The target is the rubrerythrin diiron-binding domain-containing protein from Clostridium, possibly just one domain of it.

Target sequence: MKCLICGMNININNFNVNNQGLLETNESDHIKYCPFCGVSATYLKPEDETNFKEEIYKVPTESLDENTLIILEHAMKLEIFNSDFYKAAAKLAHSLAVKETFVALSKIEYVHAIVHQKLGGFKQIPTLVDIDYSKHKSDKSLMELAENREIHAARFYEKQGNKINNTIIKEVFHALWSVEREHIQIARNY

Its site combines a helical surface, bearing His74, Lys77, Phe81, His152 and Arg155, with a loop that includes Pro126 through Val129. The starting design was an 87-residue minibinder that met this site with its fourth helix.

Starting binder sequence: QDREEAFRAIQELFRAIRELRRNGQYTKDTIRSVLERFRDRIRHNPGLSALFERFMAAFDNDDLDDDELDDLLFDLKINFLFYLSQQ

Predicted complex (target, then binder):
Amino acid sequence: MKCLICGMNININNFNVNNQGLLETNESDHIKYCPFCGVSATYLKPEDETNFKEEIYKVPTESLDENTLIILEHAMKLEIFNSDFYKAAAKLAHSLAVKETFVALSKIEYVHAIVHQKLGGFKQIPTLVDIDYSKHKSDKSLMELAENREIHAARFYEKQGNKINNTIIKEVFHALWSVEREHIQIARNY
Amino acid sequence: QDREEAFRAIQELFRAIRELRRNGQYTKDTIRSVLERFRDRIRHNPGLSALFERFMAAFDNDDLDDDELDDLLFDLKINFLFYLSQQ
Repeated sequence: MKCLICGMNININNFNVNNQGLLETNESDHIKYCPFCGVSATYLKPEDETNFKEEIYKVPTESLDENTLIILEHAMKLEIFNSDFYKAAAKLAHSLAVKETFVALSKIEYVHAIVHQKLGGFKQIPTLVDIDYSKHKSDKSLMELAENREIHAARFYEKQGNKINNTIIKEVFHALWSVEREHIQIARNY
Repeated sequence: QDREEAFRAIQELFRAIRELRRNGQYTKDTIRSVLERFRDRIRHNPGLSALFERFMAAFDNDDLDDDELDDLLFDLKINFLFYLSQQ
């Protein structure tokens, strides 16, 4: 099985990676989300289907206008920022359950950055300076910050997706908008 | 040196904006005053000034609600931090 959004292959050995970052857990006989990027199973296709080689990230970069490339670059940066936040938050988390959730969310957000990198044809994932989150003394405080970051991300995808003319990129943004809304629920349900 | 000074200026900008919110003074006019002081502080840095002026063009558009203003300021922070990370 292959994810059309992130291009990753899903199999018996990896279907459950990042389950702690998914709103519902995957089972070997029932995959609900891509375990790598978190998109709905509607984007997952069996490898033996004919269109498997037509992955979304293969959109020709030269077909994209300047506005779309600017939006993709900012989306990539936003995802790196949030991935780094979750990685730092995982180190600060007090409960194992919260730590595992933050580790999974960090990995999922980083896969989103890679999606944008490939779509935009950017040569590398840029690095970000370390940010100190140690003022957040509780798992509740970390989850409240996480919720605020995901609300911002969901609004970004909705607003910027409306400005994109390329229908494939627009579909990617809609899929990722839905993922960020699920992350809002994860943070709220804590 | 210049990178470290720019990083300090950015931290102080967002600290000042947070203080406006805490004090109940979070309005477009008071935020603009903070942004104008920041503009002056970074005038010797053409790359950072260019990023800042793109933000100011969006900030000067009418009818931002509080959520849109918060998002715009957060996006500015992200762009500044990545700019500095690439220096």

Each variant was compared with the baseline, meaning the best design up to that point. All structures and binding outcomes here came from computation, not from measurement.

## Variant 1: Phe82Trp

Phe82Trp underperformed in silico. The binder's Phe82, on helix 4, had nestled against the target's Lys77, Ile80, Pro126 and Leu128, where helix meets loop. With tryptophan, the complex could not be modelled reliably. The larger ring may have been hard to accommodate, but there were no dependable contacts to check.

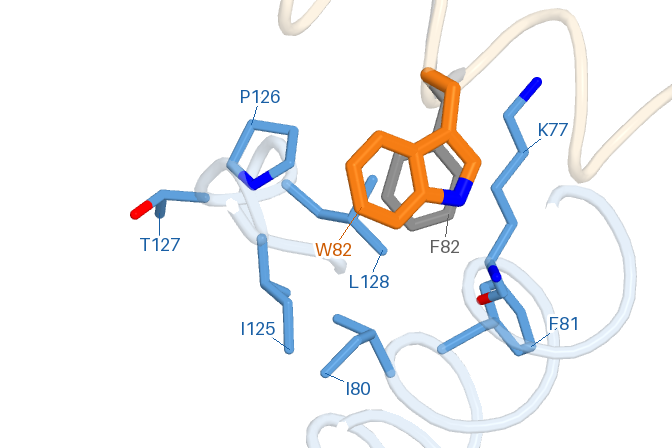
Phe82Trp near target Lys77, Ile80, Pro126 and Leu128, with the old side chain in gray, the new one in orange and target residues in blue. The close-ups each come from a single predicted structure, whose polar contacts are dashed; the text counts only contacts that most of the models share.

## Variant 2: Phe82Gln

Glutamine at the same position was predicted to be damaging. Again, no trustworthy binding arrangement emerged. A flexible, polar amide was plausibly a poor replacement for a flat ring on this largely nonpolar patch.

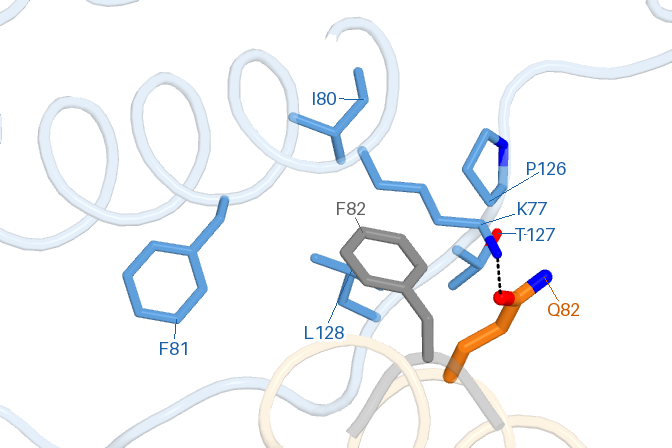
Phe82Gln beside target Lys77, Ile80, Pro126 and Leu128.

## Variant 3: Asp75Leu

Asp75Leu was predicted to be tolerated, and the baseline stayed in place. The binder's Asp75, also on helix 4, had hydrogen-bonded to target His74 and His152, whereas leucine only rested against His74. The binder's Asn79 lost its bond to His74 too. However, binder Asp71 picked up a hydrogen bond to His152, and binder Glu68 reached target Lys159. These contacts, together with leucine's nonpolar bulk, may have offset the losses.

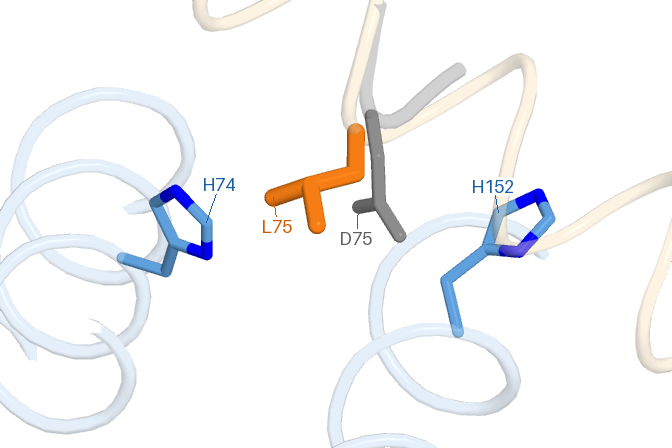
Asp75Leu with target His74 and His152.

## Variant 4: Asn79His

One helical turn along, Asn79His made no appreciable difference in silico and was not kept. The binder traded asparagine's hydrogen bond to target His74 for packing against the same residue, while its Ile78 lost touch with target Lys77. The exchange appeared to be roughly even.

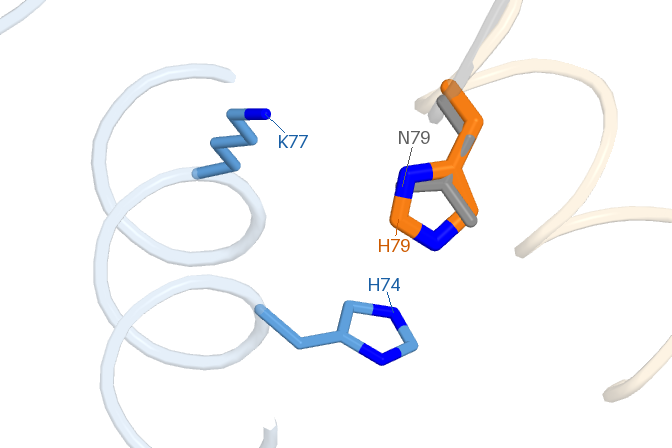
Asn79His with target His74 and Lys77.

## Variant 5: Asn79Asp

Asn79Asp outperformed the baseline in silico and replaced it. Aspartate hydrogen-bonded to target His74 just as asparagine had, so no new contact explained the gain. Its negative charge may have strengthened that bond or complemented the target's nearby Lys77.

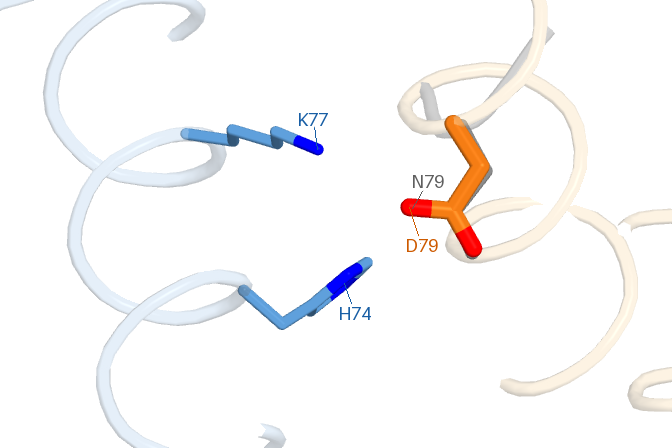
Asn79Asp with target His74 and Lys77.

## Variant 6: Asp71Asn

Asp71Asn was expected to reduce affinity. Earlier along helix 4, the binder's Asp71 had leaned on target His152 and formed a salt bridge with Arg155. Asparagine touched these residues but had no charge to pair with the arginine. A salt bridge from binder Glu68 to target Lys159 also disappeared, suggesting that this basic end of the site favored acidic partners.

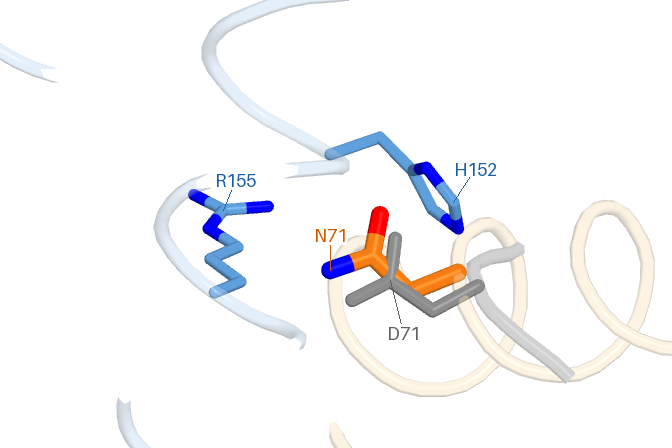
Asp71Asn with target His152 and Arg155.

## Variant 7: Phe82Asp

The Phe82Asp variant underperformed in silico. Aspartate formed a salt bridge with target Lys77, as did binder Asp79, and binder Leu81 gained contacts with the loop. But position 82 no longer reached target Ile80, Pro126 or Thr127, and the binder's Ser85 and Gln86 lost their hydrogen bonds to the loop backbone. The new charge pairing apparently could not repay the loss of the ring and those bonds.

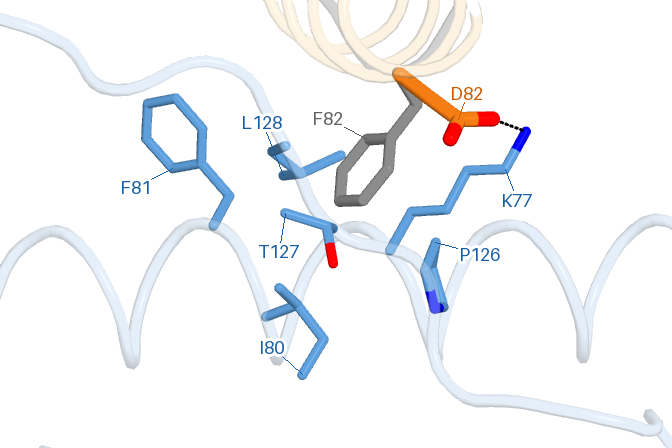
Phe82Asp among target Lys77, Ile80, Pro126, Thr127 and Leu128.

## Variant 8: Gln86Glu

Predicted affinity was essentially unchanged by Gln86Glu, which was left behind. Near the end of helix 4, the binder's Gln86 had hydrogen-bonded to the backbone of target Thr127, while glutamate merely grazed Pro126. That peripheral bond seemed to contribute little, perhaps because water could readily take its place.

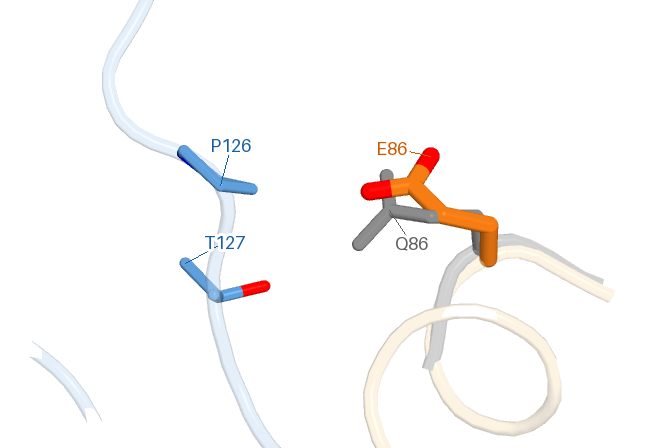
Gln86Glu with target Pro126 and Thr127.

## Variant 9: Leu81Asn

Leu81Asn was predicted to be severely damaging. The binder's Leu81, on helix 4, had lain against the target's Phe81. Asparagine still touched that ring and also reached target Leu128, but it put a polar amide against greasy surfaces, a likely cost.

Neighboring contacts shifted as well. Binder Ile78 left target His74, binder Phe82 left target Thr127, and binder Ser85 switched its hydrogen bond from the backbone of Val129 to that of Thr127. The binder's own Lys77 also came close to the like-charged target Arg149.

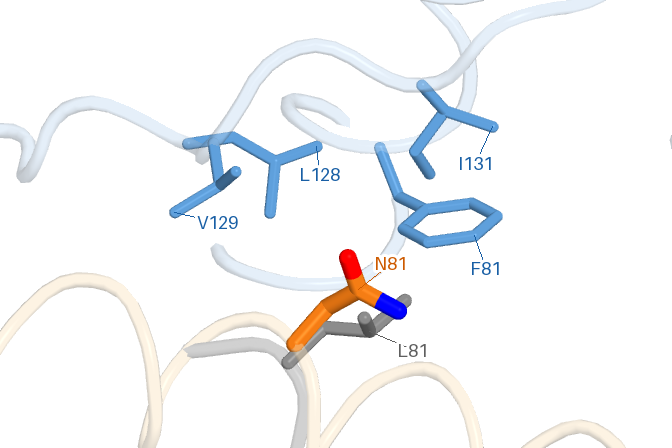
Leu81Asn with target Phe81, Leu128, Val129 and Ile131.

## Variant 10: Asp75Asn

Reduced affinity was expected for Asp75Asn. Asparagine preserved the packing on target His74 and the hydrogen bonds to His74 and His152. Elsewhere, binder Asp71 gained packing on target Arg155 and binder Phe82 slipped off Thr127. A neutral amide may have made weaker bonds, but uncharged leucine had been tolerated, so charge alone was not a full explanation.

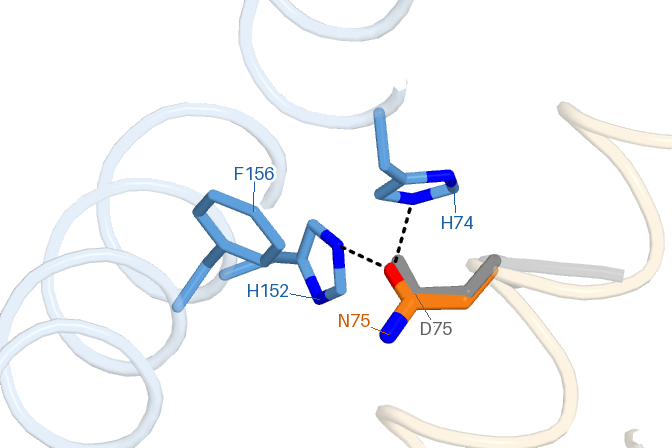
Asp75Asn with target His74, His152 and Phe156.

## Variant 11: Asp75Ser

Asp75Ser also underperformed in silico. The short serine kept a hydrogen bond to target His74 but gave up the packing there and the bond to His152, which binder Asp71 took over. Like charges approached each other too: binder Arg18 near target Lys135, and binder Lys77 near target Arg149. Serine perhaps offered neither aspartate's charge nor leucine's compensating bulk.

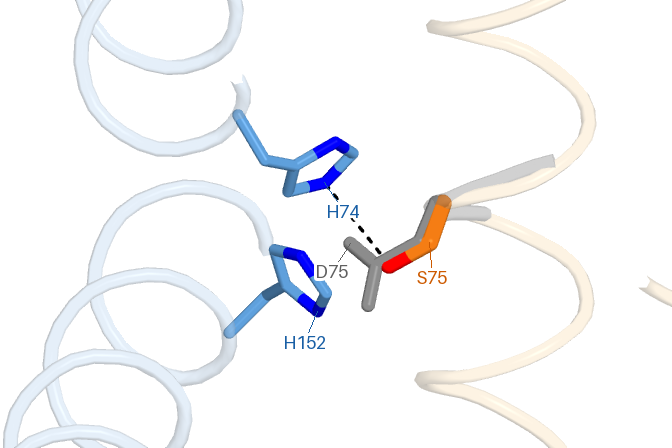
Asp75Ser with target His74 and His152.

## Variant 12: Phe7Lys

Phe7Lys was predicted to be advantageous and joined Asp79 in the baseline. Position 7 lay on the binder's first helix, and neither side chain made lasting contact with the target. The interface therefore offered no explanation. Lysine may have suited the binder's own fold or surface better, though that was only a guess.

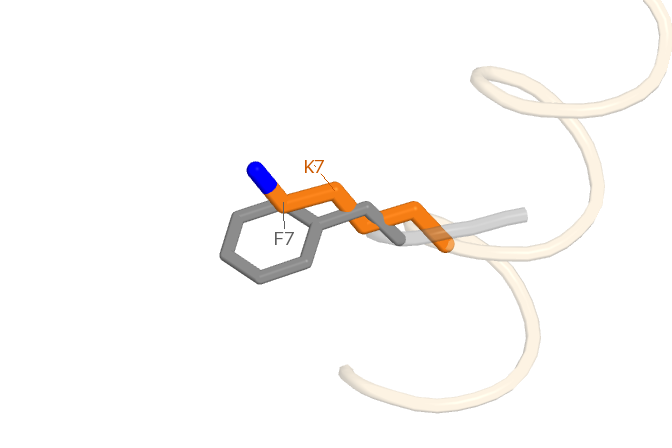
Phe7Lys, with no target residue near enough to be drawn.

## Variant 13: Asp79Glu

Asp79Glu was expected to enhance affinity, and it was carried forward. Glutamate retained the hydrogen bond to target His74, added packing against His74 and Lys77, and formed a salt bridge with Lys77. Its extra methylene probably let the binder's negative charge reach the lysine without letting go of the histidine.

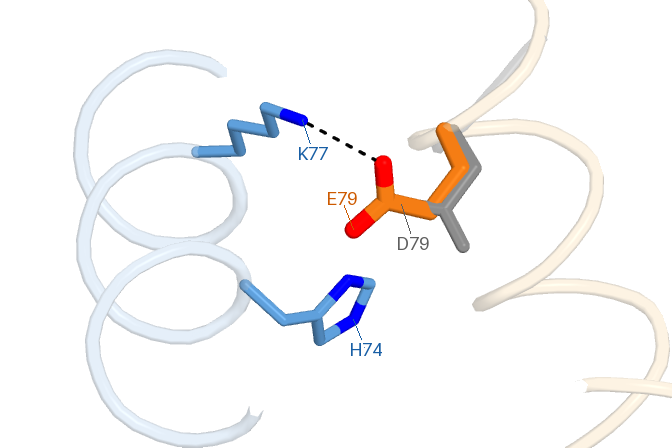
Asp79Glu with target His74 and Lys77.

## Variant 14: Phe82Asp

On the baseline now carrying Lys7 and Glu79, Phe82Asp underperformed by a wide margin in silico. Aspartate again paired with target Lys77 and touched Leu128, abandoning Ile80, Pro126 and Thr127. Binder Leu81 gained contacts with target Val129 and Ile131, but binder Ser85 lost its bond to the Val129 backbone. With Glu79 already engaging the lysine, another acid may have had little to offer in return for the ring.

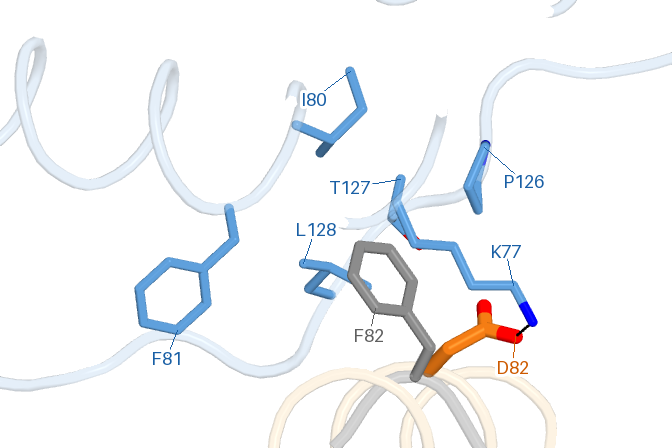
Phe82Asp with target Lys77, Ile80, Pro126, Thr127 and Leu128.

## Variant 15: Phe82Met

A large drop in affinity was predicted for Phe82Met. Methionine still touched target Lys77, Ile80, Pro126 and Leu128, but missed Thr127, and binder Leu81 came away from target Phe81. These modest changes did not fully account for so steep a decline. Given that tryptophan, glutamine and aspartate also fared worse, the patch seemed to favor phenylalanine's particular size and rigid shape.

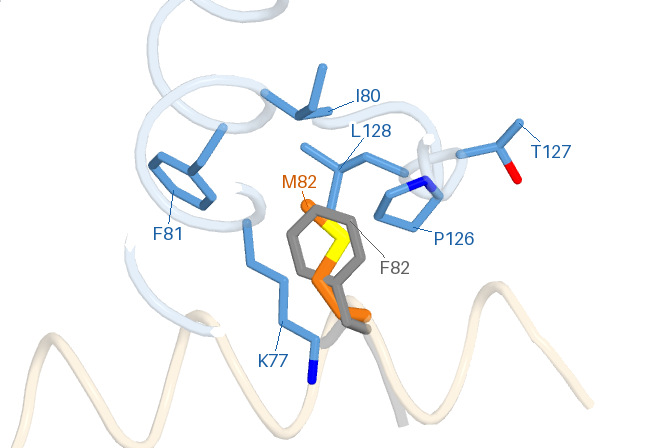
Phe82Met among target Lys77, Ile80, Pro126, Thr127 and Leu128.

## What the target wants

The best design was variant 13, which differed from the start by Phe7Lys and Asn79Glu, the latter reached through aspartate. It far outperformed the starting design in silico, and its interface was modelled with confidence.

Final binder sequence: QDREEAKRAIQELFRAIRELRRNGQYTKDTIRSVLERFRDRIRHNPGLSALFERFMAAFDNDDLDDDELDDLLFDLKIEFLFYLSQQ

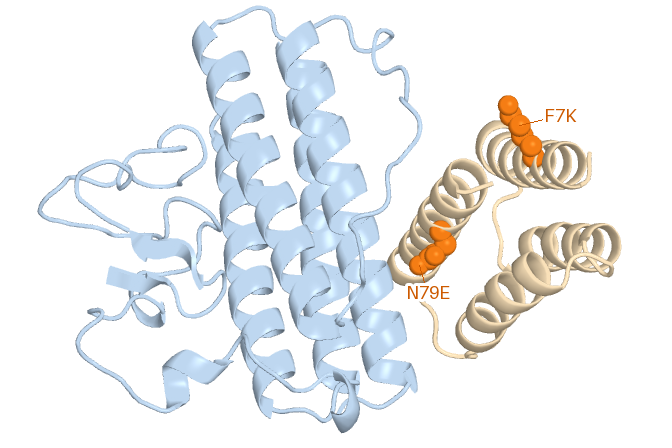
The final complex, with the target in pale blue, the binder in pale orange and the side chains that differ from the start as orange spheres.

The predictions favored a hydrophobic core on the binder's helix 4, with Phe82 between the target's helix and loop, and Leu81 against target Phe81. Binder Phe74 and Ile78 also packed around that target ring, though neither was varied.

Beside this core, they favored acidic binder residues: Asp71 facing target Arg155, and Glu79 spanning target His74 and Lys77. Binder Asp67 and Glu68 made further, untested salt bridges to Arg155 and Lys159. Position 75, facing the target's histidines, suited aspartate and tolerated leucine, while position 86 accepted glutamine or glutamate. Away from the interface, lysine was preferred to phenylalanine at position 7.

The changes to avoid, according to the predictions, were replacing binder Phe82 even with another hydrophobic residue, making position 81 polar, removing the charge at 71, and placing a small neutral polar side chain at 75.